# Side-chain replacements in a minibinder for a histidine kinase

The target was a signal transduction histidine kinase from Cyclobacterium qasimii, possibly a single domain of it.

Target sequence: MHQGKIAVQSEEGVGTTVSLQLNKTLPKNGNGANSFDYAKSGVFDLENKNVLIVEDNALNQMVLKILIGNWKNSRFEIANNGQEAIDLLKAQPFDVVLMDLQMPVMDGYEATTAIRAGAAGTAMSKVPIIAVTADVTQKARFRVLEVGMDDYMTKPINKEELYNKIKKAIYLGNPEMPHK

Starting minibinder: GITLTVKVRFKNVQAKRIRLRVKAADENGNISDAAADSDESDYKGKKEVDLEFEVTLDDLTGPIKLIRLTPLEYNN

Backbone model:
């Protein structure tokens, strides 16, 4: 008998008692609408959502600015490190954060931990965070979720993947938005 | 995919409805991200409520090692 251990983590908030029941569903018979390819439409539109880019390297900042800036109705701000990201999140709302993991002063893991603990206030404590990293290891991917990030993407950045991950993160993290 | 039933007790609910965002990582490092919403009942002001959510987790190829739950209150 294999015995797996499942760690369960919950974002801060009200007192929560959690019980889980897992049921294996054998077939994917194609009737689920689980994910979209938002880029497939050929229209890259952020619908006036706000992106916070957290990146200390000017060249990497420029790449992201060009990619996102070419999308319709895009809005973004840039933070040079984790502390600056927290300060911006306190000052204004954002719909998604692109968080580089390796930065001086406060790295992406430290910044995420602090944000989830309320360092940028309650309103932004659950903001979707997508890690941006060169590290493709299984350990890095697991650690990203463990510290409270919502997704990751690897460098070099693919435009369609970035768009799809941003759109998905925004939809899942903003229940007041219209969705399919 | 894997169907996960999550029963959660909430206290001092501030909004009408609740979305439960569910992220899971398997032992191979795959991540699944899904969400389910509470029914259309108005839960605002409830001091304590038990809710049940069902999500389908796709993109997993091995046993789940970590589940992360994010409750999101909203006023639809």
């Amino acid at each position: 008998m294999h015995q797996g251990k499942i760690a369960v983590q919950s974002e801060e908030g009200v007192g929560t008692t959690v019980s889980l029941q897992l049921n294996k569903t054998l077939p994917k018979n194609g009737n689920g609408a689980n994910s979209f390819d938002y880029a497939k439409s050929g229209v890259f539109d952020l619908e006036n959502k706000n992106v916070l880019i957290v990146e200390d390297n000017a060249l990497n900042q420029m790449v992201l600015k060009i990619l996102i800036g070419n999308w319709k109705n895009s809005r973004f701000e840039i933070a040079n490190n984790g502390q600056e990201a927290i300060d911006l999140l306190k000052a204004q709302p954002f719909d998604v954060v692109l968080m580089d993991l390796q930065m001086p002063v406060m790295d992406g893991y430290e910044a995420t931990t602090a944000i989830r603990a309320g360092a940028a206030g309650t309103a932004m404590s659950k903001v979707p965070i997508i890690a941006v990293t060169a590290d493709v290891t299984q350990k890095a991917r697991f650690r990203v979720l463990e510290v409270g990030m919502d997704d990751y993407m690897t460098k070099p950045i693919n435009k369609e993947e970035l768009y799809n991950k941003i759109k998905k993160a925004i939809y899942l993290g903003n229940p007041e938005m219209p969705h399919k | 995919g894997i169907t996960l039933t999550v029963k959660v007790r909430f206290k001092n609910v501030q909004a009408k409805r609740i979305r439960l965002r569910v992220k899971a990582a398997d032992e191979n490092g795959n991540i699944s991200d899904a969400a389910a919403d509470s029914d259309e009942s108005d839960y605002k002001g409830k001091k304590e409520v038990d809710l049940e959510f069902e999500v389908t987790l796709d993109d997993l190829t091995g046993p789940i090692k970590l589940i992360r739950l994010t409750p999101l209150e909203y006023n639809n």

All structures and outcomes here are computed predictions about the interface, and none was tested by experiment.

## Step 1: Lys11Phe

Lys11Phe, in the binder's first strand, underperformed the starting design in silico by a wide margin. The lysine had only grazed target Gly15, and the phenylalanine variant could not be placed reliably on the target. So faint a contact does not explain the loss.

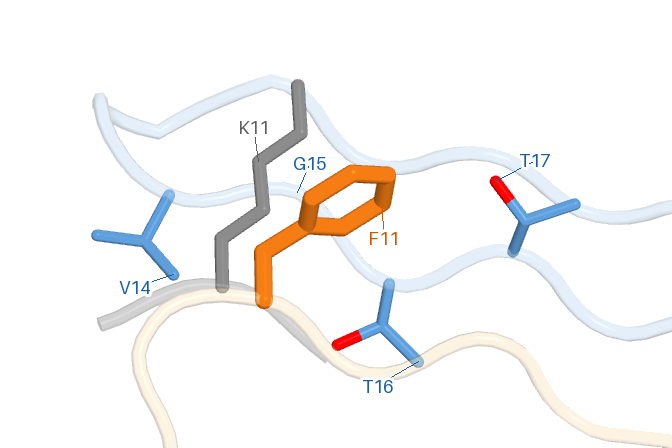
Lys11Phe near target Val14, Gly15, Thr16 and Thr17, with the old side chain gray, the new one orange and target residues blue. Each close-up shows one of several predicted models, with close polar atoms joined by dashes; the text counts only contacts that most of the models share.

## Step 2: Lys23Ser

With Lys23Ser, in the second strand, the design far outperformed its parent in silico and took its place. The lysine had rested against target Leu145 and formed a salt bridge with Asp150, whereas serine hardly reached either. Elsewhere, binder Arg21 gained contact with target Pro128, and binder Thr3 with target Thr25. A small side chain may have let the surfaces settle together, outweighing the lost charge pair.

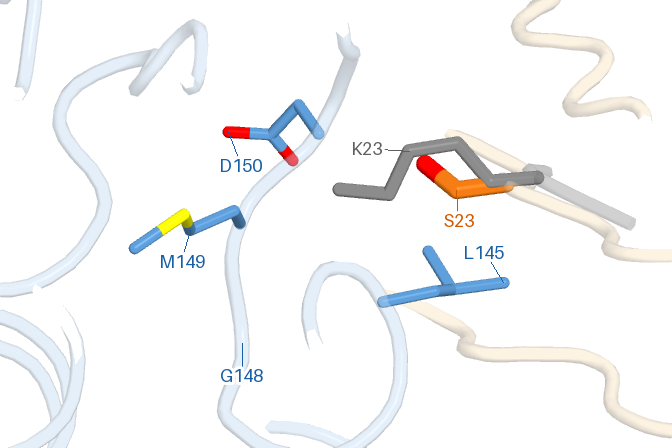
Lys23Ser beside target Leu145, Gly148, Met149 and Asp150.

## Step 3: Ser23Thr, Leu57Ala, Thr70Val and Pro71Leu

Together, Ser23Thr, Leu57Ala, Thr70Val and Pro71Leu greatly underperformed in silico. In the parent's fifth strand, Thr70 had lain against target Glu11 and Lys126, while Pro71 touched Glu11, Gly13 and Val14 and hydrogen-bonded through its backbone to Lys126. Binder Ser23 made little contact and Leu57 no lasting contact. The variant had no dependable docked structure, and no single replacement could be blamed.

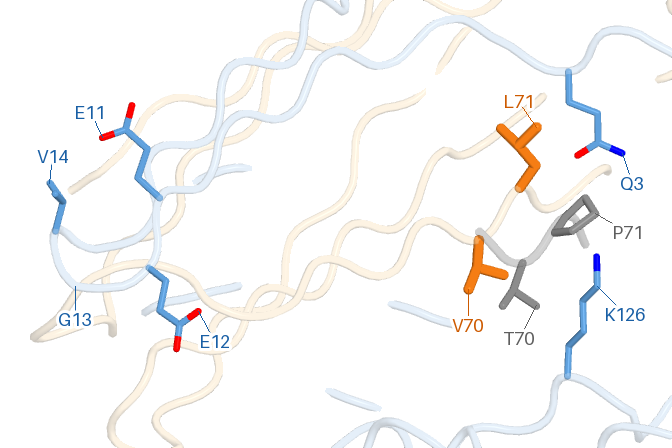
Pro71Leu and Thr70Val near target Glu11, Gly13, Val14 and Lys126.

## Step 4: Leu69Ala

Leu69Ala underperformed severely in silico. This fifth-strand leucine had paired its backbone with target Gln9 and Glu11 and set its side chain against Val8, Ser10 and Val18. With alanine, the binder's position became uncertain. In this parent, the strand pairing may have needed the leucine's hydrophobic support.

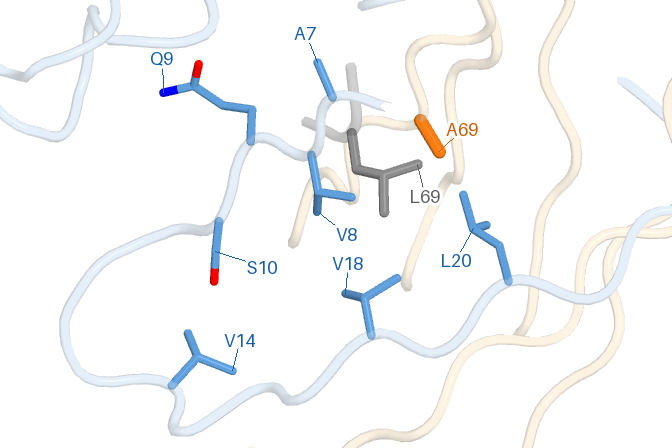
Leu69Ala facing target Val8, Gln9, Ser10 and Val18.

## Step 5: Lys11Phe

Applied to the Ser23 parent, Lys11Phe underperformed heavily in silico. The phenylalanine lay against target Gly15, where lysine had made no persistent contact. However, binder Gly1 and Thr3 lost backbone hydrogen bonds to target Thr25, and binder Leu69 left target Val8. The local gain seems to have come at a cost to the wider fit.

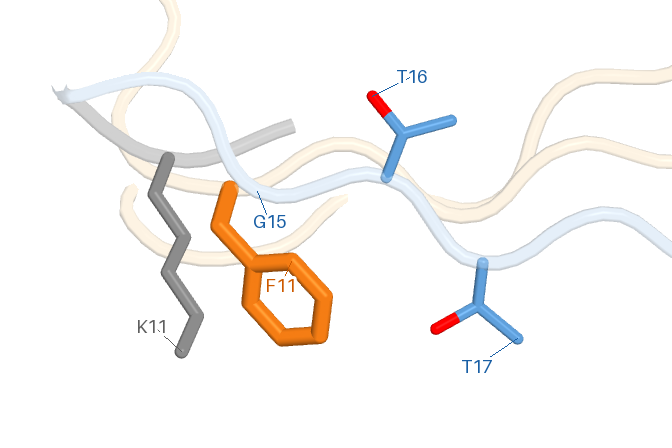
Lys11Phe alongside target Gly15, Thr16 and Thr17.

## Step 6: Leu72Pro

The Leu72Pro variant greatly underperformed in silico. Leucine, late in the fifth strand, had nestled against target Lys126, Gly173 and Pro175, and no convincing complex emerged without it. Proline has a shorter reach and restricts the backbone, and directly after binder Pro71 it may have distorted the strand.

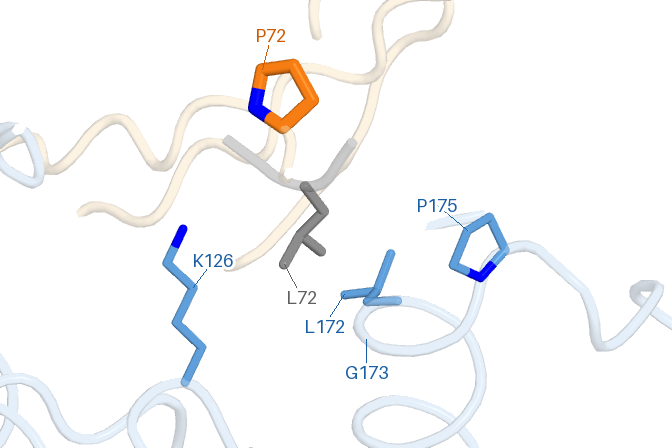
Leu72Pro among target Lys126, Leu172, Gly173 and Pro175.

## Step 7: Phe10Leu, Asp33Lys and Lys65Val

Combining Phe10Leu, Asp33Lys and Lys65Val gave a design that underperformed badly in silico. In the third strand, Lys33 retained contact with target Leu172 and added a salt bridge to Asp151, but lacked the aspartate's backbone hydrogen bond to Lys168. Binder Val65 paired with target Lys5 instead of Ala7, and binder Leu10 met target Thr16. The new salt bridge did not rescue the combination, whose individual effects could not be separated.

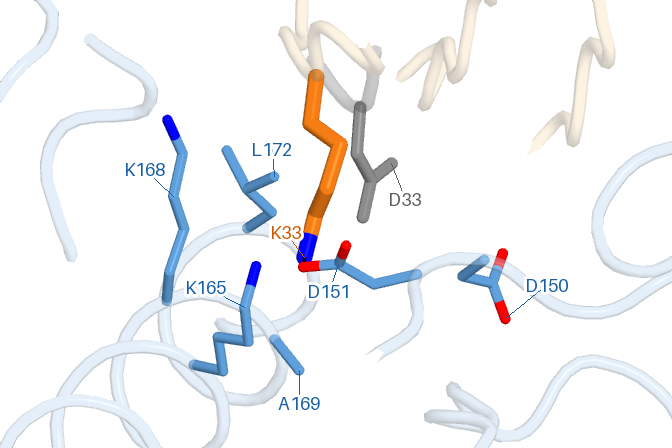
Asp33Lys near target Asp151, Lys168, Ala169 and Leu172.

## Step 8: Arg19Glu

Arg19Glu underperformed the parent in silico by a large margin, yielding no trustworthy complex. From the second strand, the arginine had hydrogen-bonded to the backbone of target Tyr171 and Leu172 and leaned on Pro175. Carbonyl oxygens at the end of a helix welcome a positively charged donor, so a shorter, negative side chain was probably a poor partner.

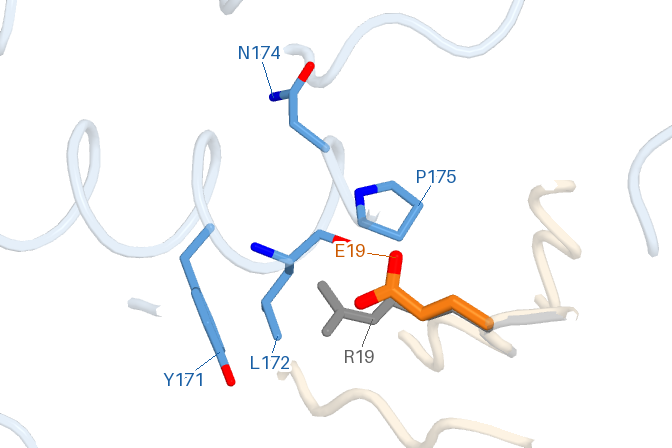
Arg19Glu, overlaid on the parent's pose, near target Tyr171, Leu172, Asn174 and Pro175.

## Step 9: Arg9Ser, Arg19Trp, Ile67Leu and Arg68Tyr

The set of Arg9Ser, Arg19Trp, Ile67Leu and Arg68Tyr sharply underperformed in silico. Binder Arg9 had paired its backbone with target Gly15 and Thr17, and binder Ile67 with target Ala7 and Gln9. Binder Arg68 had formed a salt bridge with target Glu11 and a hydrogen bond to the Gly148 backbone. With these changed and Arg19 gone too, the docking was unresolved, and its cause could not be narrowed down.

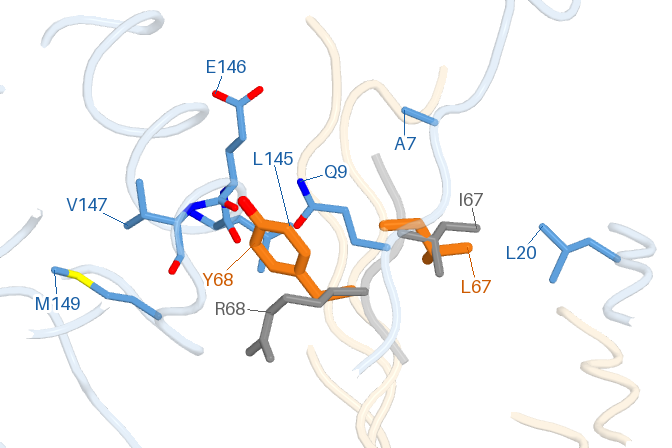
Arg68Tyr and Ile67Leu, overlaid on the parent's pose, near target Ala7, Gln9, Leu145 and Glu146.

## Step 10: Arg19Tyr

On its own, Arg19Tyr strongly underperformed in silico, leaving the binder without a well-defined position. A tyrosine ring could in principle lie against target Pro175, but its neutral hydroxyl is a limited substitute for arginine at the Tyr171 and Leu172 carbonyls. Avoiding negative charge was apparently not enough here.

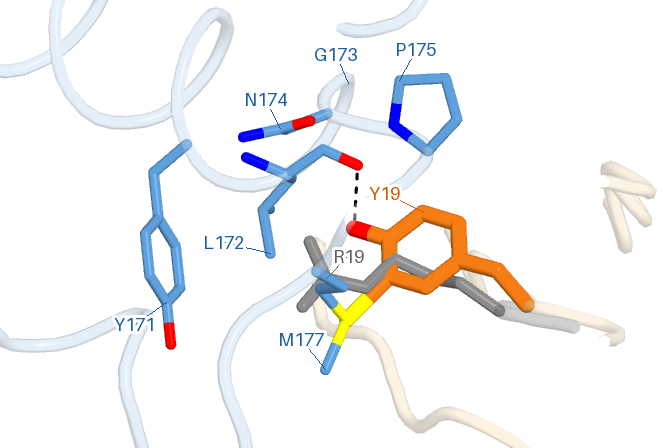
Arg19Tyr beside target Tyr171, Leu172, Gly173 and Pro175.

## Step 11: Ile2Glu, Arg19Leu, Arg21Tyr and Leu66Ala

A variant bearing Ile2Glu, Arg19Leu, Arg21Tyr and Leu66Ala underperformed drastically in silico and could not be docked with confidence. Binder Ile2 had touched target Leu22, binder Arg21 had spanned target Pro128, Asp150 and Leu172, and binder Leu66 had covered target Ala7, Gln9, Leu145 and Glu146. Losing Arg19 might have sufficed, so little could be concluded about the others.

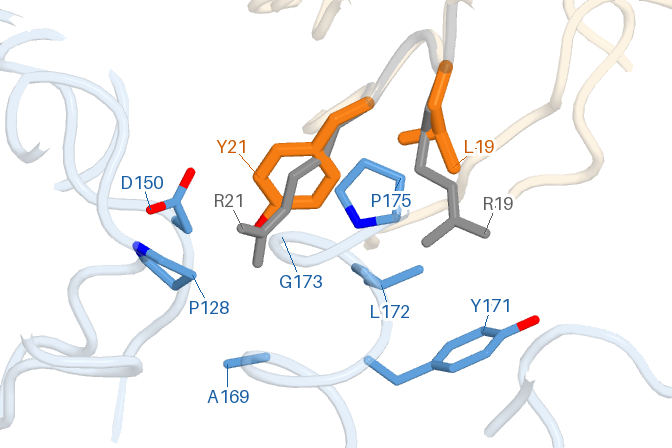
Arg21Tyr and Arg19Leu, overlaid on the parent's pose, near target Pro128, Asp150, Leu172 and Pro175.

## Step 12: Asn12Asp, Asp33Leu, Ile67Val and Leu69Ala

Asn12Asp, Asp33Leu, Ile67Val and Leu69Ala jointly outperformed the parent in silico, and all were carried forward. Binder Leu33 kept the backbone hydrogen bond to target Lys168 and extended its packing from Leu172 to Ala169, a nonpolar patch suited to leucine. Binder Asp12, in a loop, only brushed target Val14.

The fifth strand changed partners. Binder Val67 paired with target Lys5 and Ala7 instead of Ala7 and Gln9, and binder Ala69 with target Ala7 instead of Gln9 and Glu11. Binder Val8 also gained contact with target Val18, which Leu69 had covered. This shift in register may explain why alanine was tolerated here but not in step 4, although no replacement could be credited individually.

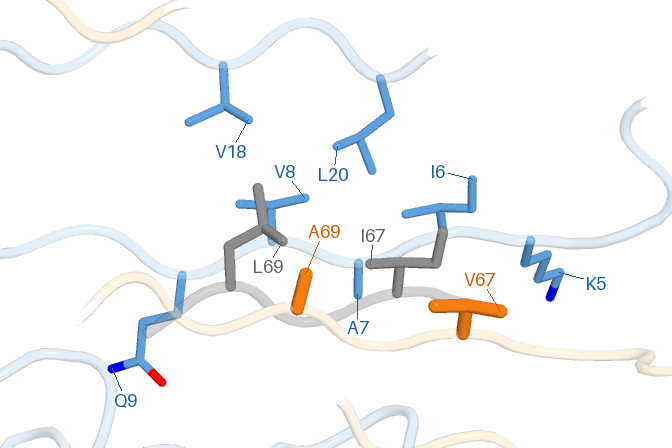
Leu69Ala and Ile67Val along target Lys5, Ala7, Gln9, Val18 and Leu20.

## Step 13: Phe10Val, Lys11Phe, Leu33Lys and Glu48Gln

In silico, Phe10Val, Lys11Phe, Leu33Lys and Glu48Gln together underperformed by a long way. Binder Lys33 formed a salt bridge with target Asp151 but gave up the Ala169 contact and the backbone bond to Lys168. Binder Phe11 touched target Gly15 as lysine had, while Val10 and Gln48 made no lasting contact. Binder Val67 also lost its pairing with target Lys5. The pattern at position 33 echoed step 7, again without isolating the lysine's effect.

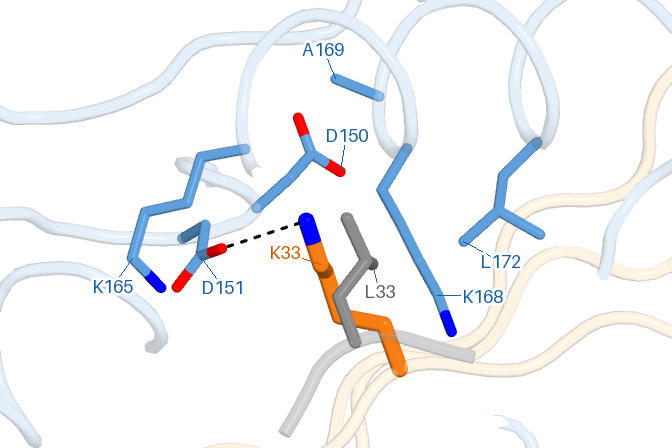
Leu33Lys near target Asp151, Lys168, Ala169 and Leu172.

## Step 14: Lys11Phe, Ala25Val and Asp58Glu

The design carrying Lys11Phe, Ala25Val and Asp58Glu outperformed in silico and became the parent. Binder Phe11 added a backbone hydrogen bond to its contact with target Gly15. In the second strand, Val25 reached target Leu145 as well as Phe142, plausibly covering more of that hydrophobic helix face. The longer loop residue Glu58 exchanged contact with target Asn34 for packing on Ser35 and a hydrogen bond to Asn31. Given its earlier showings, Phe11 may have depended on this context or simply been offset by its companions.

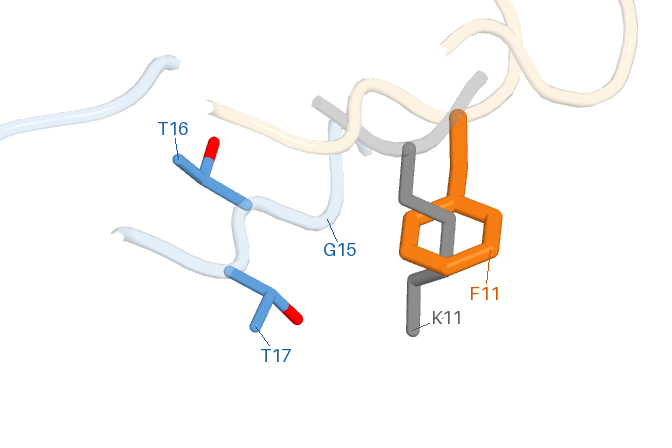
Lys11Phe next to target Gly15, Thr16 and Thr17.

## Step 15: Arg19Tyr, Ile31Tyr, Thr70Arg and Leu72Ala

Arg19Tyr, Ile31Tyr, Thr70Arg and Leu72Ala, taken together, vastly underperformed in silico. In the third strand, Tyr31 reached beyond target Tyr152 to hydrogen-bond with the backbone of Arg141 and Leu145. Binder Arg70 gained a salt bridge to target Asp150 but approached the like-charged Arg116. Meanwhile, binder Tyr19 lacked the hydrogen bonds to target Tyr171 and Leu172, and binder Ala72 fell out of contact. Steps 6, 8 and 10 suggest that these last losses may have outweighed the gains.

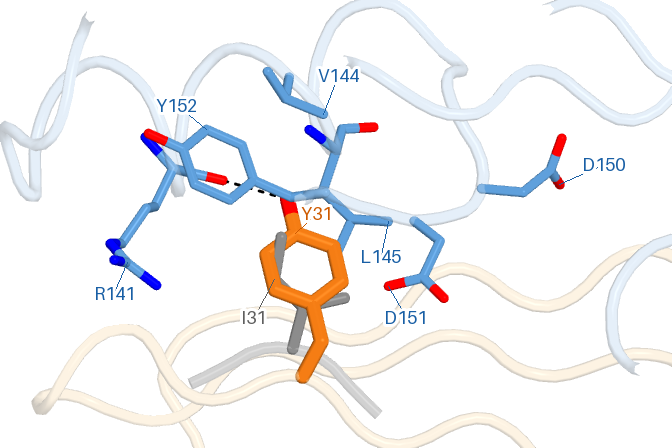
Ile31Tyr among target Arg141, Leu145, Asp151 and Tyr152.

## Step 16: Phe10Ser, Glu27His and Pro71Asp

With Phe10Ser, Glu27His and Pro71Asp, the design underperformed its parent in silico. Binder positions 10 and 27 stayed at the fringe of the interface. Binder Asp71 added a salt bridge to target Lys126 and backbone pairing with Gln9, but neighboring binder Leu72 lost target Pro175. Removing proline may have loosened this segment, though the contacts gave no clear explanation.

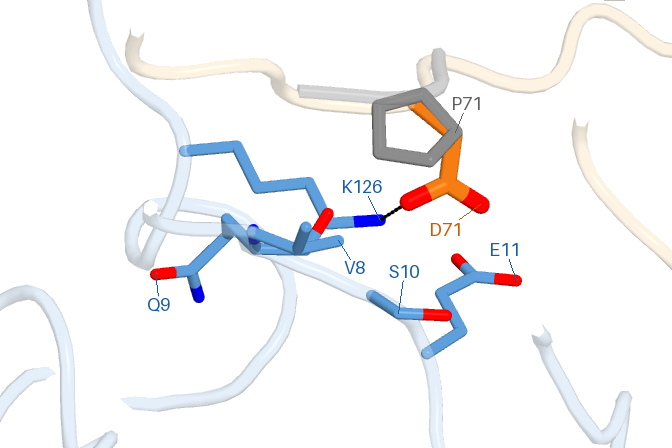
Pro71Asp near target Gln9, Ser10, Glu11 and Lys126.

## The final design and the target's preferences

The best design came from step 14 and far outperformed the starting minibinder in silico, with a confidently predicted interface. It carried Lys11Phe, Asn12Asp, Lys23Ser, Ala25Val, Asp33Leu, Asp58Glu, Ile67Val and Leu69Ala.

Final minibinder: GITLTVKVRFFDVQAKRIRLRVSAVDENGNISLAAADSDESDYKGKKEVDLEFEVTLEDLTGPIKLVRATPLEYNN

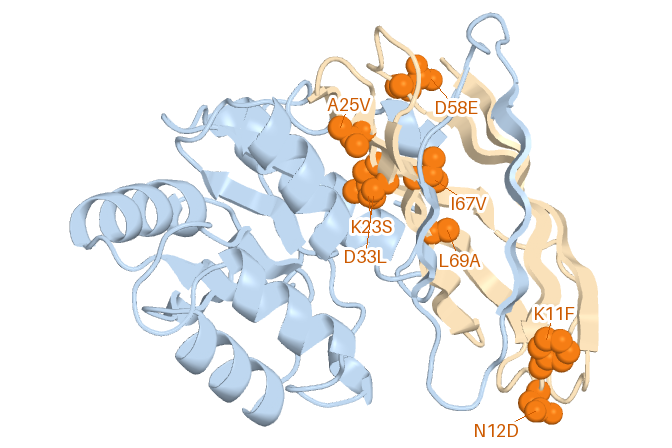
The final complex, with the target pale blue, the binder pale orange and side chains that differ from the start as orange spheres.

The predictions favored a binder that paired backbones with the target at separate strand edges. Binder positions 3 to 11 ran along target Asn23 to Gly15, and positions 65 to 69 along target Lys5 to Gln9. Nonpolar side chains supported this pairing, with binder Leu4, Val8 and Val67 covering target Val18, Leu20 and Leu22.

Against the helices, the clearest preferences were for arginine at binder position 19, bonding to the target Tyr171 and Leu172 backbone, and for a small serine at position 23, beside target Leu145 and Asp150. Leucine at binder position 72, against target Lys126 and Pro175, also appeared worth keeping. Supported only in combination were binder Val25 on target Phe142 and Leu145, binder Leu33 on target Ala169 and Leu172, and binder Glu58 reaching target Asn31.

The predictions argued against replacing binder Arg19, putting proline at position 72, or introducing Ala69 or Phe11 alone. They also gave no reason to pursue salt bridges at the expense of fit: designs that added one through position 33, 70 or 71 all underperformed, while the only single replacement to outperform its parent had removed one.